# Antibody Fv variants against ribosomal protein bL25

Target, large ribosomal subunit protein bL25 from Nitratidesulfovibrio vulgaris: MSELKTLSVRKRDGLGKGANRKLRAKTLVPGVFYNAEGLNVPIEMDTLPVEKLFEAVGRTTVFNIEVDDNGTKSTHPALFWQIQYHPVKNRFSHIDFRGVDLEKPVKIRVPLEFTGTAKGVKVGGKLEVYREALDISAKPLQMPSKITIDLTDLEIGKTISVNDLPLGEGVCAVADRNFAIVAVVSPKGEE

Starting Fv, with heavy and light chains each numbered sequentially: VH: EVQLVESGGGLVQPGGSLKLSCAASGFTITPDMMNWVRQAPGKGLEWVARINPEIFDYDTYYADSVKDRFTISRDDSKNTAYLQMNNLKTEDTAVYYCARLAQNLDDAFAYWGQGTLVTVSS VL: QTVVTQEPSLTVSPGGTVTLTCGSSTGAVPSGHYANWVQQKPGQAPRGLIGSTNSRASGTPARFSGSLLGGKAALTLSGVQPEDEAEYYCLLGVGDTRVFGGGTKLTVL

Backbone model:
């Protein structure tokens, strides 16, 4: 397991800097960091470092957020939580970071990746994908960035459902029933 | 306008129970941590309990003085927090305030209600 | 058992500067999110002034500022007004709980 990536941010003043912030908004992204201990810290960060971090970690991989409060620094494990974009520019306009406890499971929607060509498709069946992501509960350091589903042995009339997934120790699907994820259906009698 | 309004206070005998309510208006409590704070007559403030929002699993935390006797809860669909107080003691006599203590991103709001009096006496 | 200590009382002249402090029995107050300051005037409900050590609540006058000073949380009032006469409580985070100090009665003479 790799060393966690770190994002450096600064605590924003609670008052009085509106006029000068216009110029900084071109290179700064406002945000907030909050956690289960009741921390709620208004922050700002440089645009390029946070964009680069998001490319690496997405919403699924924990990283360290280092908050600089006038030279005094504190470091917290965190996830990207909510991202707002400029309506015209393709840039972050605001970011929420969610602090996490590395020993407590979190629930995250994790993308599904389908690999291989199903046996059923090779003989004329139609692949039907019902879900492209799944809610997963795991401790932050055990959270997968994606779930890979091998379709190779999937035959016409067969389905892969939530309970069929080999999620590994400490990684659980959050589902209220054993719903279907992907199937191969017959080309005849298909509605 | 933003308001927090406590209700459910009153006179109760030692060993009795009360349930306090804190109704919010002018904002939604859904993303917020909600707190109960009390003040005994002529005394300072005492933090009593906190309940986290859904993102943090509605986790609850209590001062040692009330642990296992009091239960904080919330109903986000009714925009209301609650404090169930059981096995009340005379030292629980206080004005009970509902408060949002943490500040949010867009505005540094700290909201307090006006309080509801709980008297525990024979 | 953590105790949060504040000066019991302080006096300041109108227009003066005063600093209230807030210390923890368990050691230095860490930076960041640890301290809140609350004002209570006689006969009134408390009002939040400062959160996250130095972030002013909406409606808090600019003469109030929060900081860390020598391992303690500090509330500084610069240019004190007569209406600032009140009791001031510090709230510190202690693990997953919170602890109020005993309060400082500020008299403006």

All structures, and every verdict on whether binding rose, fell or held, were computed rather than measured.

## 1. Heavy F56→H, light R56→L

Once these edits were introduced, the Fv became a far weaker predicted binder than the start. Heavy F56, in CDR-H2, had rested against target Y34, N35 and A36, while light R56 only grazed target L15. The variant could not be placed reliably. The smaller, more polar histidine was the likelier cause, though neither edit was isolated.

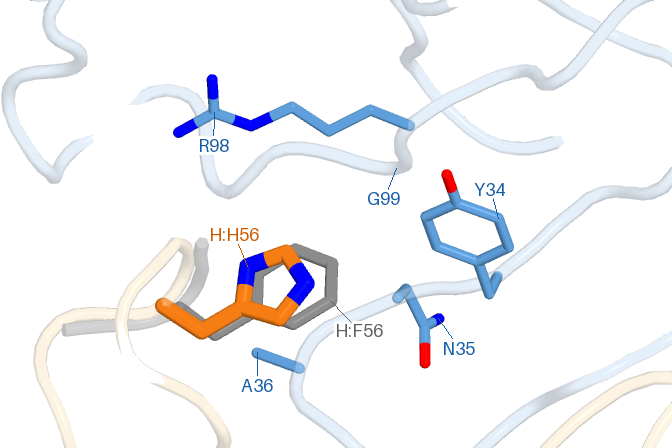
Heavy F56→H on the earlier pose, with the old side chain gray, the new one orange, and target Y34, N35 and A36 blue. Each close-up shows one of several predicted models, with close polar atoms joined by dashes; some don't hold up in repeat predictions, and the text doesn't count them.

## 2. Heavy F56→L; light G32→R, N54→H, R56→K

With these edits in place, the Fv was predicted to bind far worse. They removed the heavy F56 ring and the light N54 amide that had hydrogen-bonded to target K11. No dependable pose emerged to show which loss mattered.

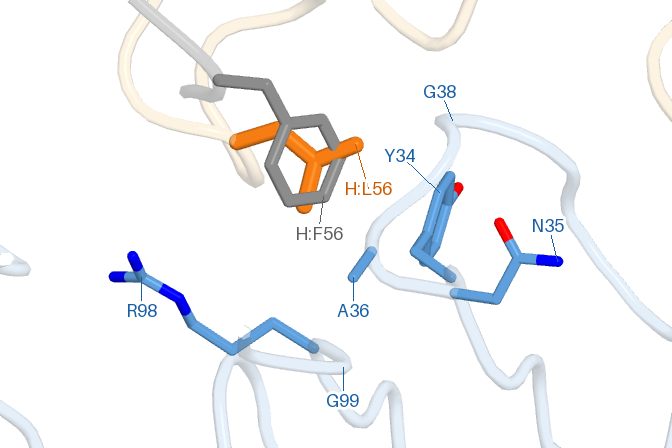
Heavy F56→L near target Y34, N35 and A36.

## 3. Heavy Q103→L

The predicted effect was an improvement, and this variant became the running best. In CDR-H3, leucine kept glutamine's backbone hydrogen bond to target N40 and added packing on target Y34, suggesting that a nonpolar side chain suited that ring. Heavy A102 also gained a backbone bond to target N40 and light S55 met target P42, although heavy I55 stopped packing against target R98.

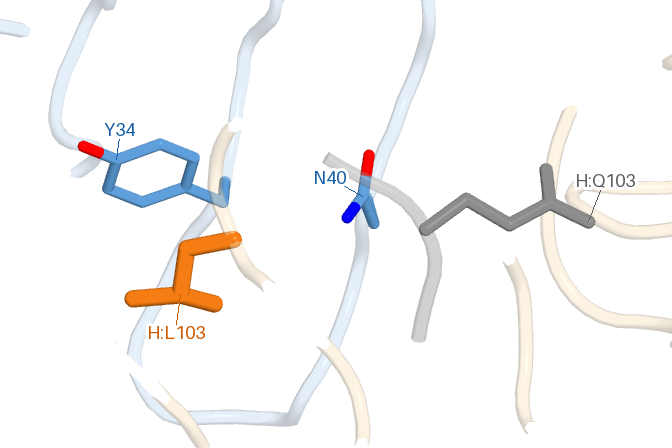
Heavy Q103→L on the new pose, with target Y34 and N40.

## 4. Heavy E54→A, light R98→N

Once this pair was introduced, modelled binding became far weaker. Heavy E54 had skimmed target K107, and light R98 had skimmed target E37, G38 and L39. Neither replacement held a contact, and heavy I55 lost its backbone bond to target R98. Both original residues had lain near opposite charges, so lost electrostatic attraction may have contributed.

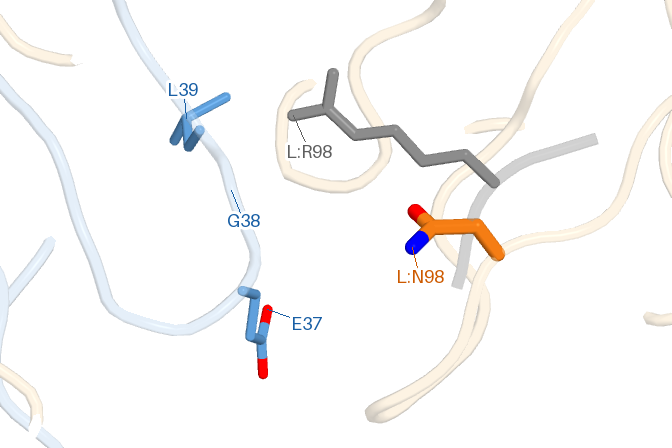
Light R98→N beside target E37, G38 and L39.

## 5. Light H33→M, Y34→K

With both CDR-L1 edits in place, the Fv was expected to bind worse. Methionine lost histidine's packing on target V41. Lysine traded tyrosine's contact with target L39 for packing and a hydrogen bond at the target G38 backbone. The rings probably covered this hydrophobic strand surface better than flexible chains did.

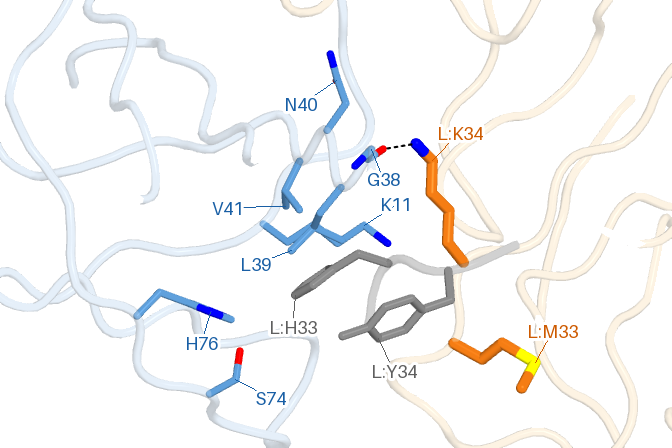
Light H33→M and Y34→K with target G38, L39 and V41.

## 6. Heavy R50→K, F56→L, A102→Q; light S52→Q

The computed verdict was a large impairment, with no trustworthy pose. Heavy R50 had bonded to the backbone of target A36 and E37, while the backbones of heavy A102 and light S52 had bonded to target N40 and K11, respectively. Glutamines may have crowded those close approaches, but the heavy F56 ring was also gone.

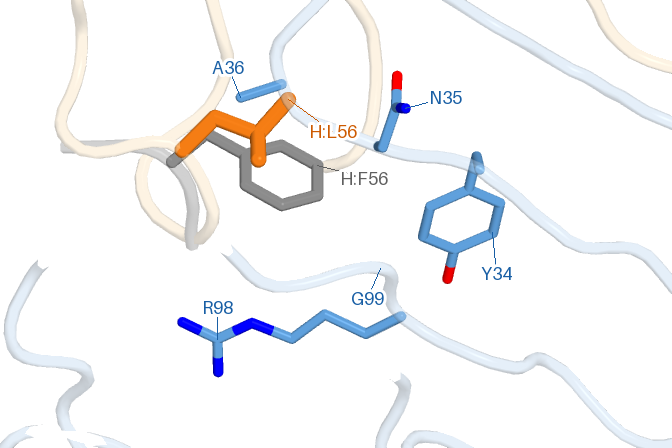
Heavy F56→L on the earlier pose, with target Y34, A36 and R98.

## 7. Heavy M33→I, light S55→L

Once these edits were made, predicted binding was neither tighter nor weaker. Heavy M33, in CDR-H1, had covered target A36 and G38, whereas the shorter isoleucine only brushed G38. Light L55 kept serine's contact with target P42, with no evident benefit from its added bulk.

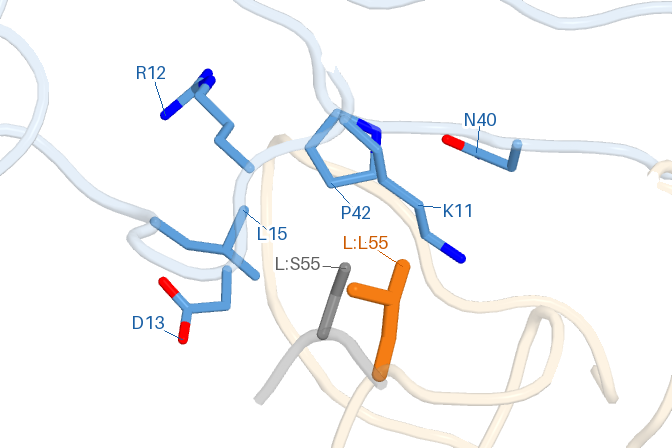
Light S55→L near target L15, N40 and P42.

## 8. Heavy D57→L, light A57→V

With this pair in place, the Fv was modelled to bind worse. Neither original residue had a persistent contact, and heavy L57 merely grazed target P105. The heavy R50 bond to target E37 and light S55 packing on target P42 disappeared, but the contacts offered no clear explanation.

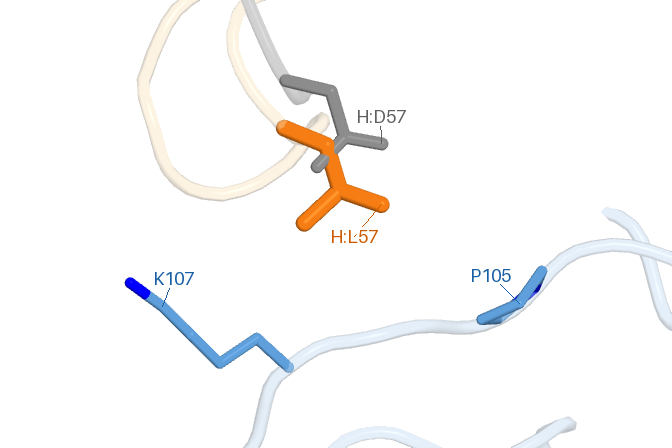
Heavy D57→L near target P105 and K107.

## 9. Heavy M33→N, D57→N

The prediction was a severe impairment, without a reliable placement. One asparagine put a short polar group where methionine had lain against target A36 and G38, and the other removed a negative charge from CDR-H2. Since isoleucine had been tolerated at heavy 33, polarity there was a plausible cause, as was the lost charge.

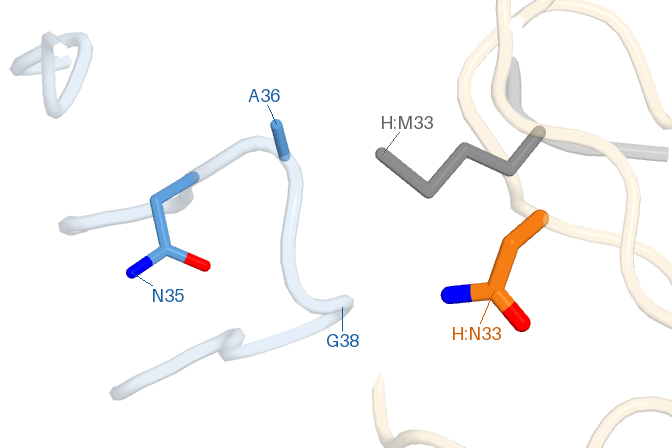
Heavy M33→N beside target N35, A36 and G38.

## 10. Heavy F56→L, light G95→L

Once both leucines were introduced, the Fv became a far weaker predicted binder with no settled pose. Leucine probably could not reproduce the flat ring's fit against target Y34, N35, A36 and R98. Bulk at light G95, which had just reached target E37, may also have disturbed CDR-L3.

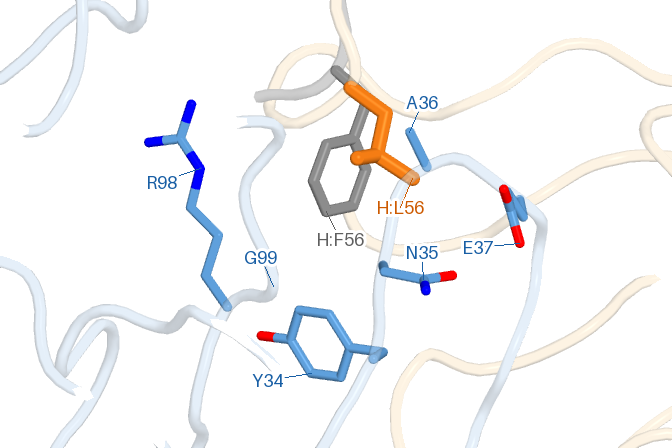
Heavy F56→L on the earlier pose, with target Y34, N35, A36 and R98.

## 11. Light G32→E

With this edit in place, the Fv was expected to bind about the same. Glycine's backbone bond to target K11 gave way to glutamate packing on target D69 and hydrogen-bonding to target S74, apparently an even trade. The running best kept glycine.

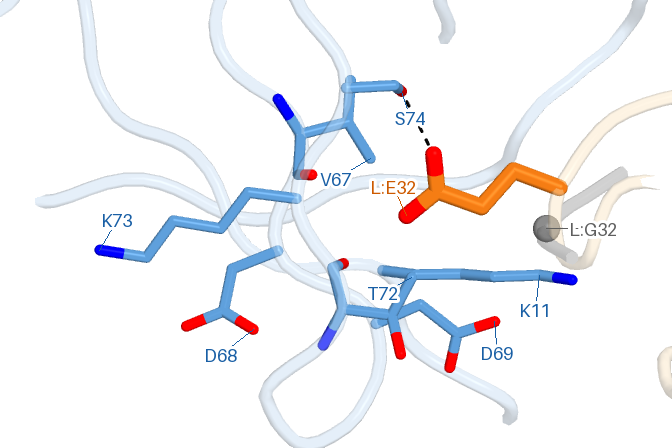
Light G32→E with target K11, D69 and S74.

## 12. Light H33→N

The computed result was a wash. Histidine had packed against target V41, and asparagine settled on nearby L39 instead. Keeping some contact with that strand may have been enough, even without a ring.

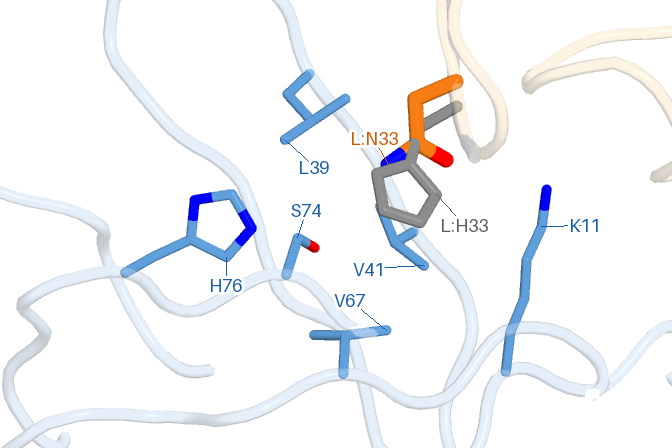
Light H33→N with target K11, L39 and V41.

## 13. Heavy F56→V, light S55→V

Once the valines were introduced, predicted binding became far weaker and the pose uncertain. Light 55, facing target P42, had already tolerated leucine. Suspicion therefore fell on heavy 56, where a short, branched side chain was unlikely to span target Y34, N35, A36 and R98.

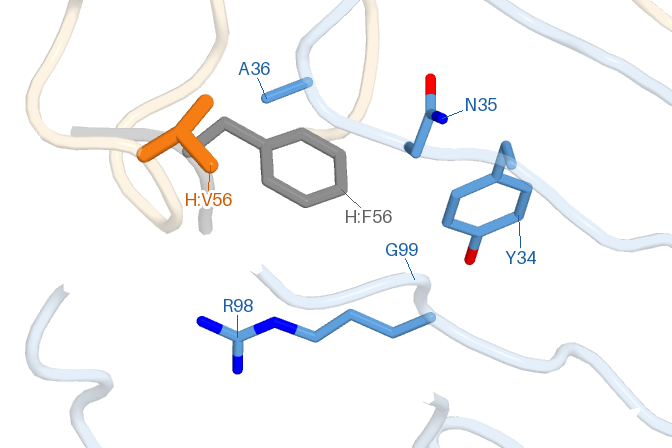
Heavy F56→V on the earlier pose, with target Y34, A36 and R98.

## 14. Light R56→I, A57→W

With these CDR-L2 edits in place, modelled binding stayed about the same. Arginine had skimmed target D13 and L15, isoleucine still skimmed L15, and tryptophan, like alanine, found no lasting partner. Both positions seemed peripheral, and a new hydrogen bond from heavy D106 to target H94 brought no net gain.

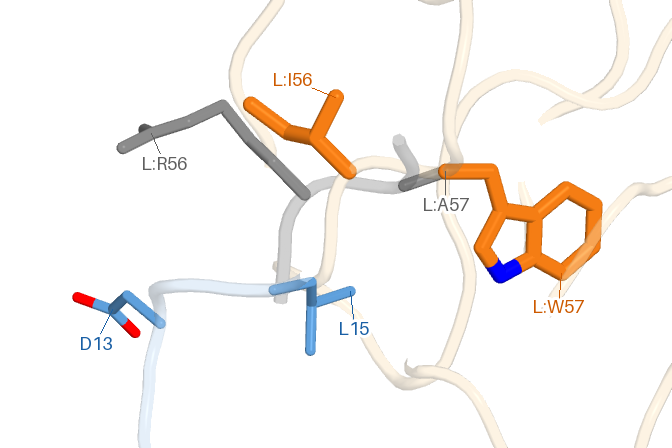
Light R56→I and A57→W near target D13 and L15.

## 15. Heavy A108→Y, light G32→E

The predicted effect was an improvement, and both edits joined heavy Q103→L in the running best. Heavy A108, in CDR-H3, had made no stable contact, whereas tyrosine reached target N40, packing against it and hydrogen-bonding to its backbone. Light E32 exchanged glycine's bond to target K11 for packing on target H76. Because that edit alone had been neutral, the tyrosine probably supplied the gain.

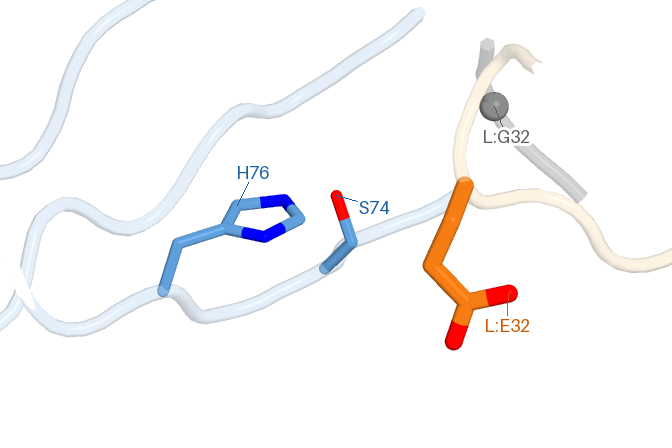
Light G32→E on the new pose, with target S74 and H76.

## 16. Heavy N52→D, F56→Y; light Y34→S, G95→Q

Once these edits were introduced, computed binding became far weaker, with no credible pose. Heavy N52 had bonded to the target A36 backbone, and aspartate lacked its hydrogen-bond donor. Light Y34 had bonded to target E37 and covered L39, probably beyond serine's reach. Tyrosine kept a ring at heavy 56, but the effect of its hydroxyl could not be separated from the rest.

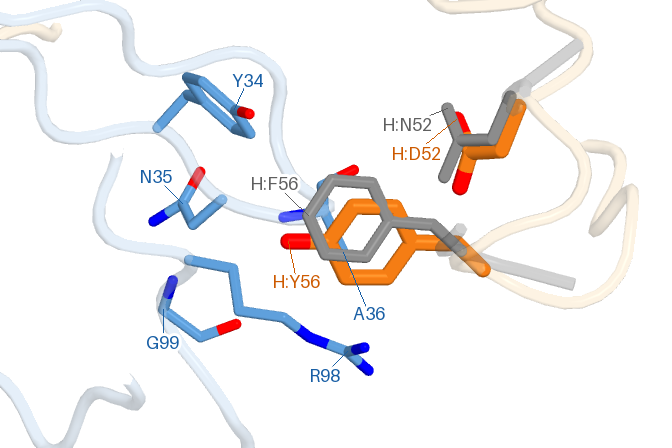
Heavy F56→Y and N52→D on the earlier pose, with target Y34, N35 and A36.

## 17. Heavy L101→Q, L105→S; light S31→T, D96→G

With these edits in place, the Fv was predicted to bind better and became the running best. Light G96 removed a negative charge near target E37, plausibly easing repulsion, and light T31 packed against target T72, which serine had only brushed. Heavy S105 kept leucine's backbone bond to target N40, while heavy Q101 loosened the contact with target G38. Elsewhere, heavy D57 gained a salt bridge to target K104 and heavy N104 met target Y34, though hydrogen bonds from heavy Y108 to target N40 and light N54 to target D69 were lost. No single edit could be credited.

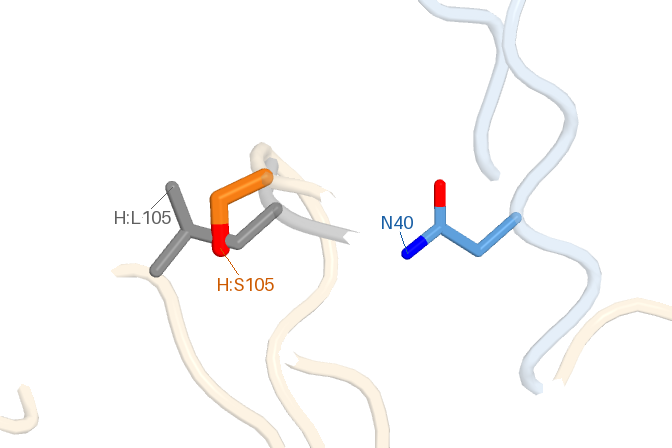
Heavy L105→S beside target N40.

## Overall best and what the target wants

Variant 17 was the overall best, predicted to bind far better than the start. It carried heavy L101→Q, Q103→L, L105→S and A108→Y, with light S31→T, G32→E and D96→G.

Final Fv: VH: EVQLVESGGGLVQPGGSLKLSCAASGFTITPDMMNWVRQAPGKGLEWVARINPEIFDYDTYYADSVKDRFTISRDDSKNTAYLQMNNLKTEDTAVYYCARQALNSDDYFAYWGQGTLVTVSS VL: QTVVTQEPSLTVSPGGTVTLTCGSSTGAVPTEHYANWVQQKPGQAPRGLIGSTNSRASGTPARFSGSLLGGKAALTLSGVQPEDEAEYYCLLGVGGTRVFGGGTKLTVL

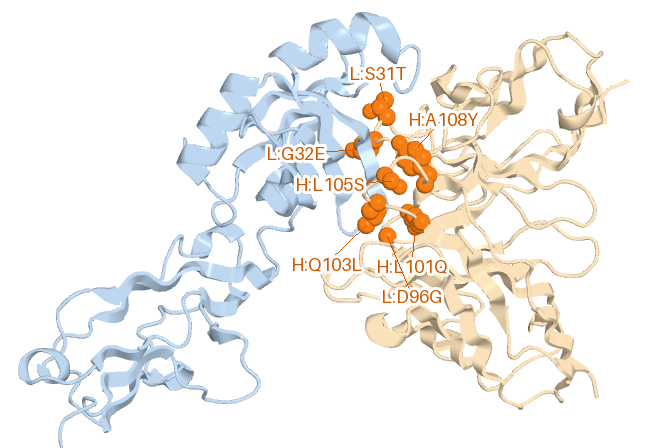
The final complex, with the target pale blue, the binder pale orange and side chains changed from the start as orange spheres.

The predictions favored keeping the heavy chain's grip around target Y34 to G38: phenylalanine at heavy 56, a nonpolar residue at heavy 33, and the donors heavy R50 and N52 facing the target A36 backbone. Alongside them, heavy I55 covered target W81 and R98, and acidic heavy D57 and D59 paired with target K104. In CDR-H3, they favored backbone bonds to target N40, supported by leucine at heavy 103 against target Y34 and tyrosine at heavy 108 against N40.

On the light chain, they favored Y34 over target L39, histidine or asparagine at 33 against the same strand, and small polar residues at 52 and 54 near target K11. Near target E37, the best design kept light R98 and shed the acid at light 96. Light 32 and 55 to 57 accepted some substitutions.

The clearest thing to avoid was replacing heavy F56: every variant that did so was predicted to bind far worse, although each carried other edits. Variants lacking heavy D57, light Y34, or heavy E54 together with light R98 also fared worse, with the same caveat.